Client: My target is a DUF4183 domain-containing protein from Bacillaceae: MERKKHDITKESRPRLMLPEIGRVEKWFKLSQKVNVTQFCTQSDGKKRVYNNKDAVIDHSTSMILDPCYVSYINLFVNGVLQPATLYEVKRGVLILKSADVPAKHVPLILQFIKIEP

The starting design is a 67-residue minibinder: GSNSLFDKLPEEEKVGVIAYLIANQGGFEAFKKFFPDLSEEEAKELYEKNKEKAKKFLKEEAKLMQQ

The two are predicted to dock like this:
């Protein structure tokens, strides 16, 4: 007979007791090893090549980082995640490869995720 | 420590959102690898929850940049 760890407790019992300590500790350790930064800019409706001087300073927490020194990169156009095939990143440079360009003033968020050893 | 838009989340919620962002286009299968102790159902529920959280934060950030 196989029994699951959790039973039918989600119907009427309080949920606010402590989570399993080991699981919570594991999750906290992961979040402390991961650094997430963003380079934010806005489209002018025409250009495909962005550099560090295009930053919207109040929203950017990093320059355009060298991909060799980060773990993952995401690009969001107007908050929508883009396939990696539609752009290229080099140190200090973002290049849009899509057939069209974002409309004028559309925000671009280039997110960098670095996992520390 | 970072100035990311996710700094406002409670620490216990950051792990799930970060795992979702790392999974990226690898989808649920990539996400599930961060939570090997969860059942398939639990992992899928957590995945969808964090997908929606991440979308909400990114859309809000994009909206604020247009103001």
């Amino acid at each position: 007979m196989e029994r699951k760890k959790h039973d039918i407790t989600k119907e009427s019992r309080p949920r606010l007791m402590l989570p399993e300590i080991g699981r919570v500790e594991k999750w906290f350790k992961l979040s402390q090893k991961v650094n997430v930064t963003q380079f934010c800019t806005q489209s002018d409706g025409k250009k495909r090549v962005y550099n560090n001087k295009d930053a919207v300073i109040d929203h950017s927490t990093s320059m355009i980082l060298d991909p060799c020194y980060v773990s993952y990169i995401n690009l969001f156009v107007n908050g929508v995640l883009q396939p990696a095939t539609l752009y290229e990143v080099k140190r200090g440079v973002l290049i849009l490869k899509s057939a069209d360009v974002p409309a004028k003033h559309v925000p671009l968020i280039l997110q960098f995720i670095k996992i520390e050893p | 420590g970072s100035n990311s838009l996710f700094d406002k989340l409670p620490e216990e919620e950051k792990v799930g959102v970060i795992a979702y962002l790392i999974a990226n286009q690898g989808g649920f299968e990539a996400f599930k690898k961060f939570f090997p102790d969860l059942s398939e159902e639990e992992a899928k529920e957590l995945y969808e929850k964090n997908k929606e959280k991440a979308k909400k934060f990114l859309k809000e950030e994009a909206k604020l940049m247009q103001q």

Where does it sit?

Consultant: Binder helix 1 runs from the target's Trp27 across strand residues including Val34, Tyr72 and Asn74. Helix 3 covers the target's Phe76, Pro107 and Ile109. All structures and binding outcomes here are computed predictions, with nothing measured experimentally. Each candidate is compared with the parent sequence, the best design so far.

Client: Would you keep Q66S or drop it?

Consultant: Drop it; predicted binding suffers. Gln66, on helix 3, rests against the target's Pro107. Serine only grazes that area, probably because it is too short.

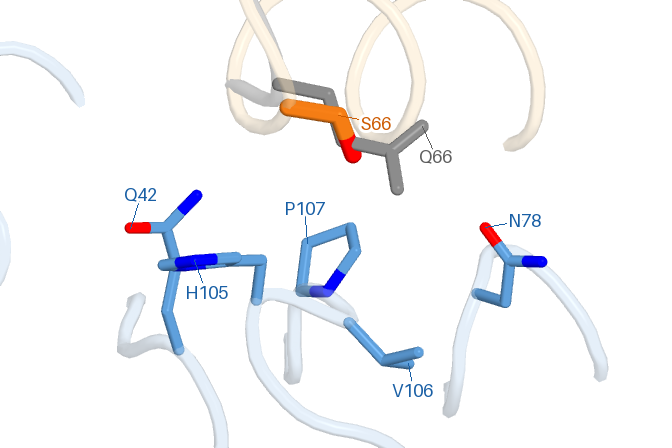
Q66S near target Gln42, His105 and Pro107, with the old side chain gray, the new orange and target residues blue. Only one of the repeated predictions is pictured each time, with dashes for its possible hydrogen bonds; some don't hold up in repeat predictions, and the text doesn't count them.

Client: Is L58Y likely to reinforce the interaction?

Consultant: Yes, the prediction is stronger binding, so it joins the parent sequence. On helix 3, Leu58 touches target Phe76 and Ile109. In a shifted pose, tyrosine meets target Phe76 and Gly79 and hydrogen-bonds to Gln111. A ring with a polar tip seems to suit this mixed surface.

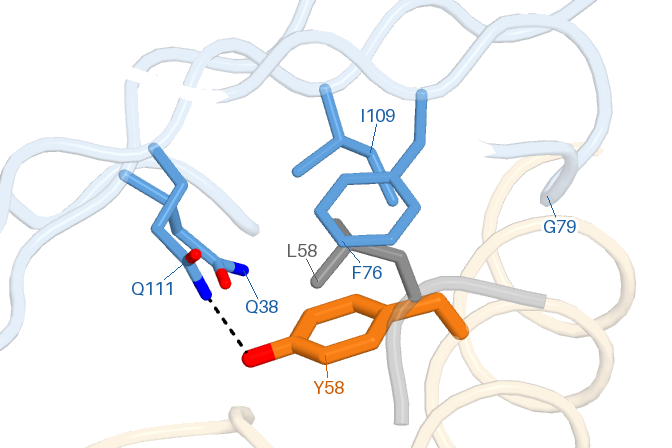
L58Y with target Phe76, Gly79, Ile109 and Gln111.

Client: True or false: A62E changes binding very little.

Consultant: False; modelled binding deteriorates sharply. Ala62, on helix 3, sits against target Asn78 and Pro107. Glutamate adds hydrogen bonds to the target backbone at Asn78 and Gly79, but the binder moves, suggesting little room for a long, charged residue.

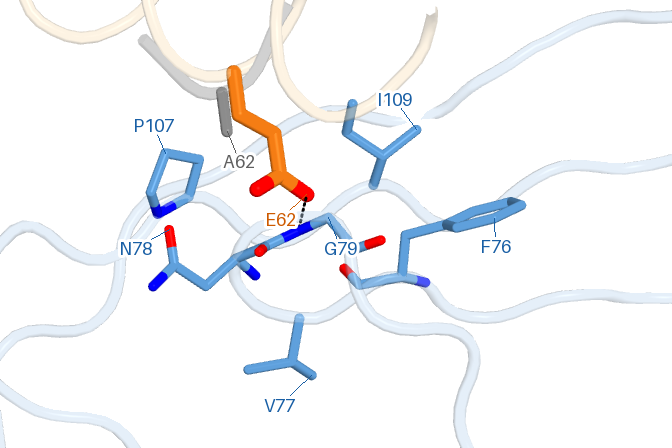
A62E with target Asn78, Gly79 and Pro107.

Client: Keep or drop M65Y?

Consultant: Drop it; expected binding suffers badly. Met65, on helix 3, nestles among target Cys40, Val56, His59, Pro107 and Ile109. Tyrosine gains hydrogen bonds but loses Ile109 and shifts the pose. Flexible methionine probably fits better than a rigid ring.

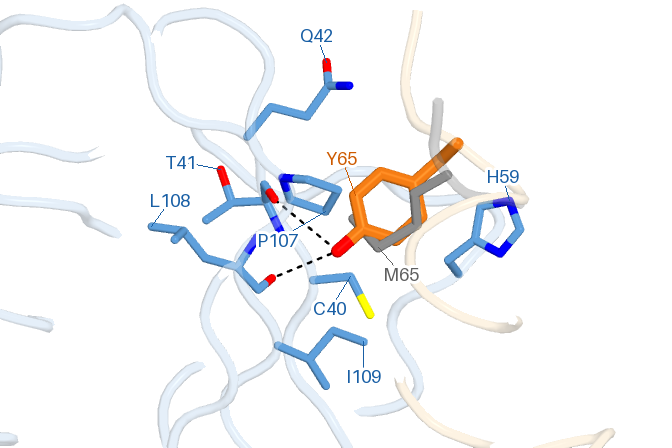
M65Y with target Cys40, His59, Pro107 and Ile109.

Client: Should I18V strengthen the interaction?

Consultant: No, predicted binding stays about level, so Ile18 remains. Although the pose adjusts, both side chains reach target Val34 from helix 1, so the extra carbon appears dispensable.

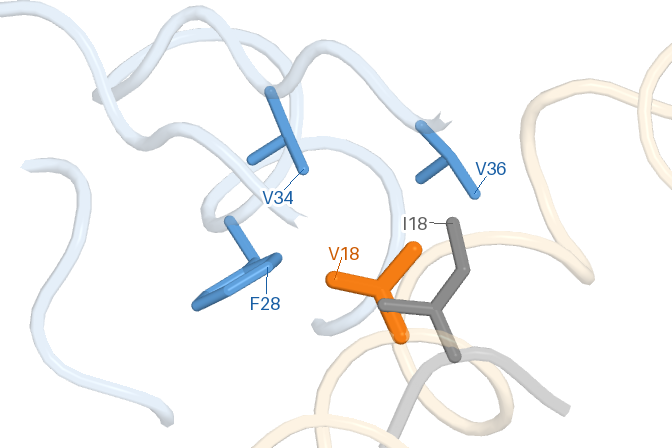
I18V with target Val34 and Val36.

Client: True or false: V15D with Q66A makes little difference.

Consultant: False; computed binding falls steeply. Val15, on helix 1, contacts target Trp27 and Ser31; aspartate instead meets target Asn52 and Met63 in a different pose. Ala66 loses target Pro107. Charge on a hydrophobic contact may hurt, but either change could be responsible.

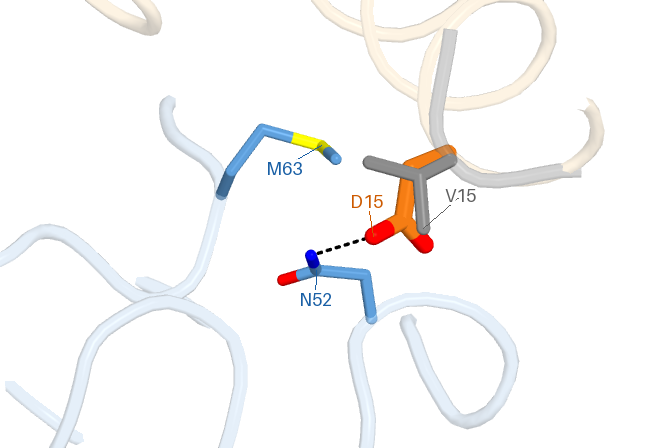
V15D with target Asn52 and Met63, the old binder overlaid on the new pose.

Client: Would you keep L64V?

Consultant: Either way; predicted binding hardly moves, and Leu64 stays. From helix 3, leucine skims target His59, while valine makes fuller contact without evident benefit.

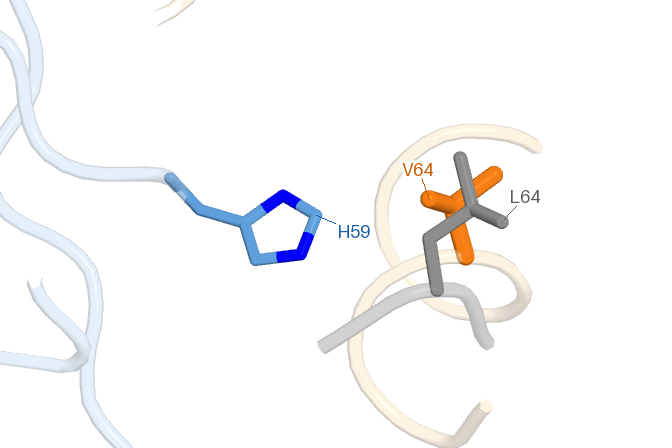
L64V with target His59.

Client: Are A62R and L64N together likely to reinforce binding?

Consultant: No, they are predicted to undermine it severely. The binder cannot be placed reliably, so its new contacts are unknown. Arginine may crowd target Asn78 and Pro107, where alanine fits, but its effect isn't isolated.

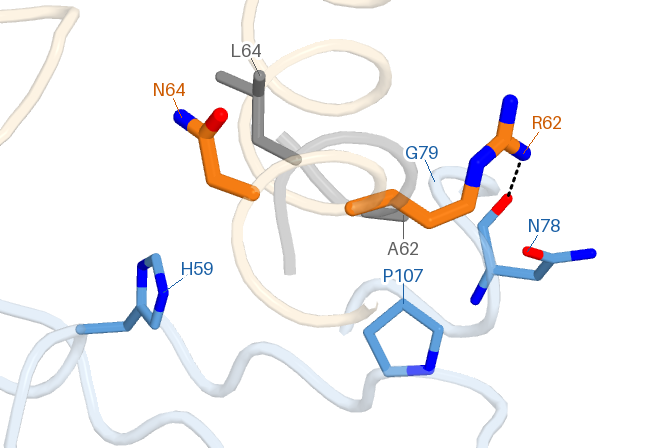
A62R and L64N with target His59, Asn78 and Pro107.

Client: True or false: N3Y with L38I changes binding very little.

Consultant: True, as modelled, so neither is adopted. Both lie in binder loops. Tyr3, like asparagine, only brushes target Asp58, while Ile38 trades target Arg23 for a faint touch on Val24. The pose shifts with no apparent net gain.

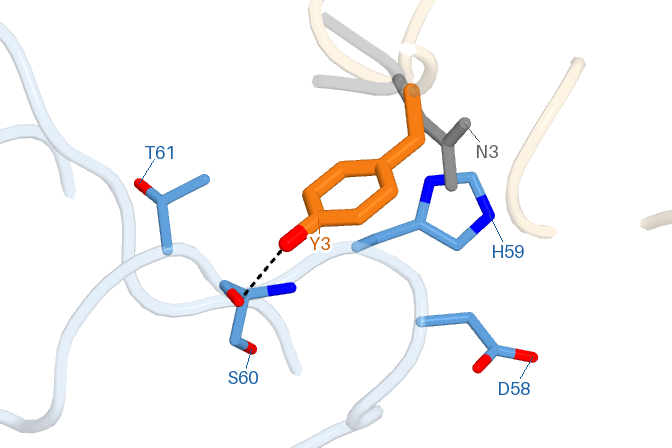
N3Y with target Asp58, His59 and Thr61.

Client: Keep or drop N24T with F34Y?

Consultant: Keep both; predicted binding improves. On helix 1, Thr24 retains target Leu81 and hydrogen-bonds to target Asn74, a bond Asn24 makes in the starting design but lacks in the parent sequence. On helix 2, Tyr34 retains target Leu30 but loses Trp27. The restored bond may help, though credit cannot be divided.

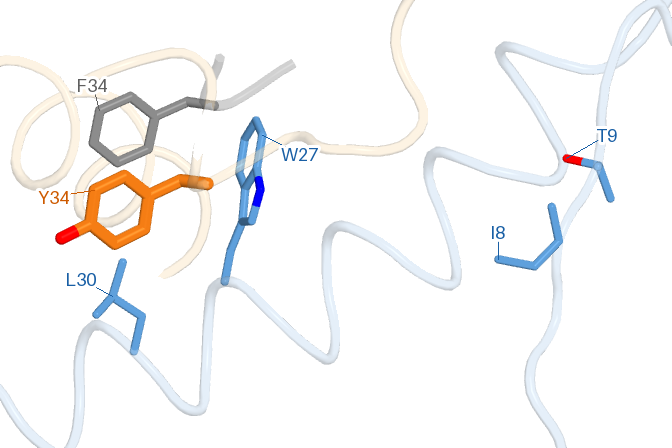
F34Y with target Trp27 and Leu30.

Client: Is F57V likely to strengthen the interaction?

Consultant: Yes, greatly in the prediction, and it enters the parent sequence. Neither residue at this helix 3 position touches the target consistently, so direct contacts don't explain it. Elsewhere, binder Ser4 gains target Gln38 and binder Tyr58 gains target Ile109, while binder Glu61 loses its bond to Gln38. Perhaps less bulk lets the helices settle differently.

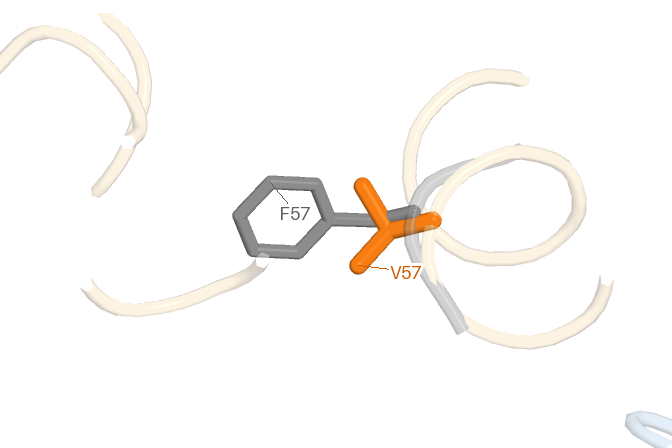
F57V, with no target residue close enough to draw.

Client: True or false: Y58Q leaves binding much the same.

Consultant: False; expected binding deteriorates. Glutamine touches target Phe76 and Gly79 but gives up Ile109 and the hydrogen bond to Gln111. Polarity alone apparently cannot replace tyrosine's ring and reach.

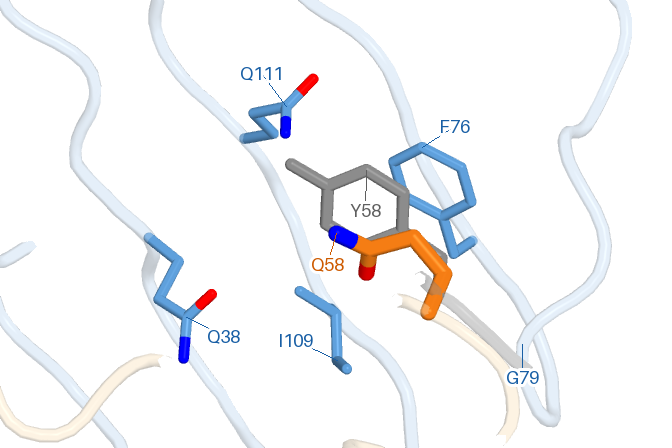
Y58Q with target Phe76, Ile109 and Gln111.

Client: Would you keep E11Y with T24L?

Consultant: Drop them; computed binding suffers heavily. On helix 1, Tyr11 reaches target Phe28 and Ser31, where glutamate has no lasting contact. However, leucine cannot make Thr24's hydrogen bond to target Asn74, and binder Leu21 loses its own bond there. Those losses plausibly outweigh the gains.

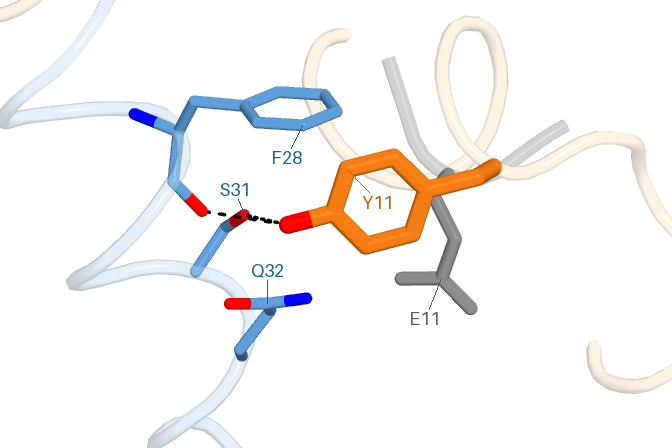
E11Y with target Phe28 and Ser31.

Client: Is the interaction likely to be reinforced by N3S?

Consultant: No, it is predicted to weaken greatly. The binder's loop residue Asn3 now leans on target Asp58; serine loses that contact and the pose shifts. Reach may matter, since tyrosine is tolerated in an earlier pair, but one contact hardly explains so much.

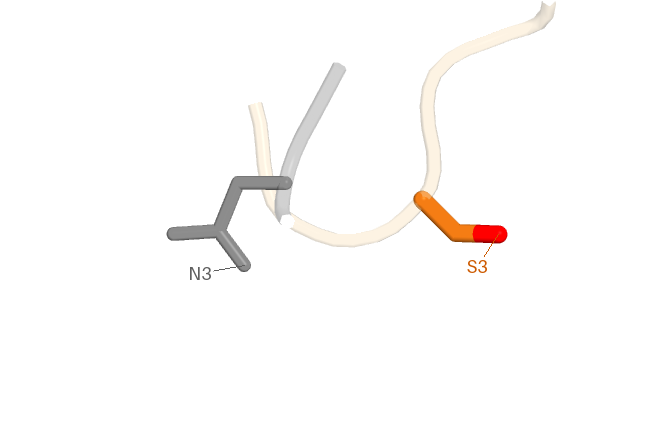
N3S, with the old binder overlaid on the new pose.

Client: True or false: Q66E has little effect.

Consultant: False; predicted binding deteriorates sharply. Glutamate lets go of target Pro107, and the shifted binder also loses packing against target Gln38 and Asn74. As the two residues are similar in size, charge is the likely problem.

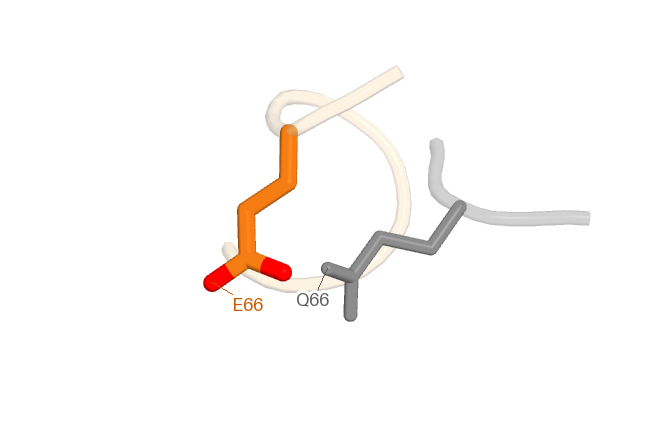
Q66E, with the old binder superimposed on the new pose.

Client: Keep or drop L21A with Y34L?

Consultant: Drop them; modelled binding is far poorer, and no trustworthy pose emerges. In the parent sequence, Leu21 on helix 1 lies against target Gln111, while Tyr34 now only grazes target Tyr72 and Ile115. Lost packing or a disturbed binder fold could be the cause.

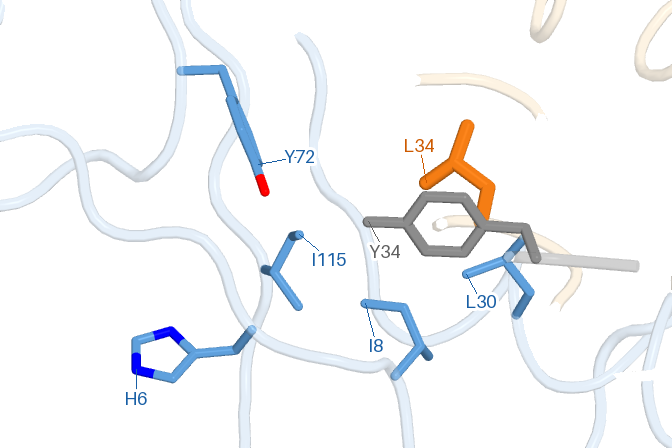
Y34L overlaid on the earlier pose, with target Leu30, Tyr72 and Ile115.

Client: Should F6G reinforce the interaction?

Consultant: No, it is expected to undermine it badly. The binder's loop residue Phe6 covers target Val36. Glycine removes that hydrophobic contact and may loosen the loop; the pose moves too.

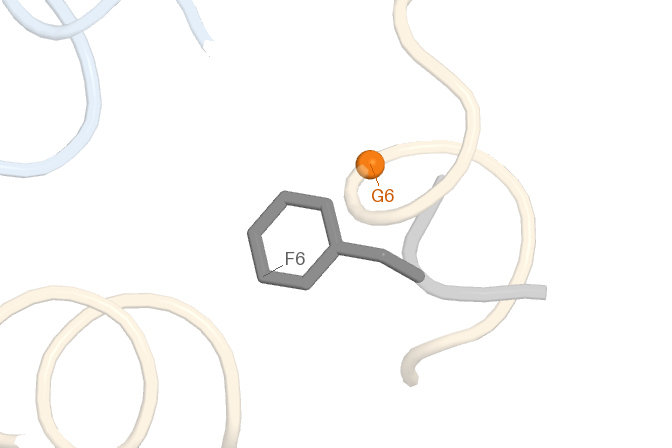
F6G, with the old binder placed on the new pose.

Client: True or false: L21Y changes binding very little.

Consultant: False; predicted binding drops steeply. Tyrosine loses leucine's contact with target Gln111 and its backbone hydrogen bond to target Asn74. The pose shifts, and binder Thr24 loses its Asn74 bond too. The ring is probably too bulky.

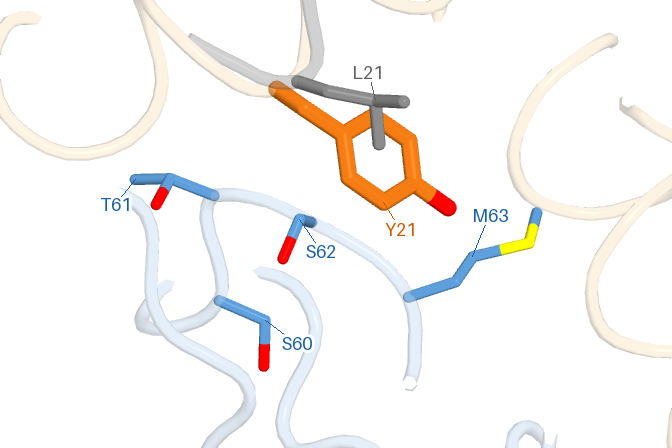
L21Y with target Ser60 through Met63, the old binder overlaid on the new pose.

Client: Which design comes out best?

Consultant: The one carrying N24T, F34Y, F57V and L58Y, predicted to bind far better than the start: GSNSLFDKLPEEEKVGVIAYLIATQGGFEAFKKYFPDLSEEEAKELYEKNKEKAKKVYKEEAKLMQQ

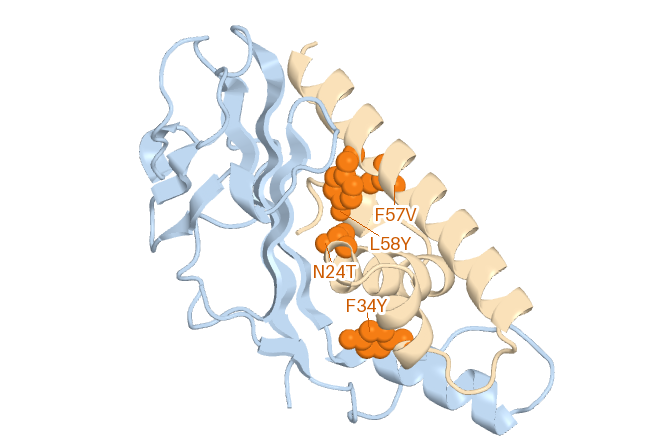
The final complex, with the target pale blue, the binder pale orange and changed side chains as orange spheres.

Client: So what does this target want from a binder?

Consultant: On helix 3, the predictions favor tyrosine at 58 for target Phe76, Ile109 and Gln111, then small Ala62, flexible Met65 and neutral Gln66 around target Pro107. Valine beats phenylalanine at 57, despite making no steady contact.

On helix 1, they favor hydrophobic Val15 by target Trp27, isoleucine or valine at 18 by target Val34, and Leu21 and Thr24 hydrogen-bonding to target Asn74. In the preceding loop, they favor retaining Asn3 and Phe6.

They disfavor glutamate at 62 or 66, tyrosine at 21 or 65, and trimming side chains at 3, 6 or 66. Extra hydrogen bonds seem a poor trade when they disturb an existing fit.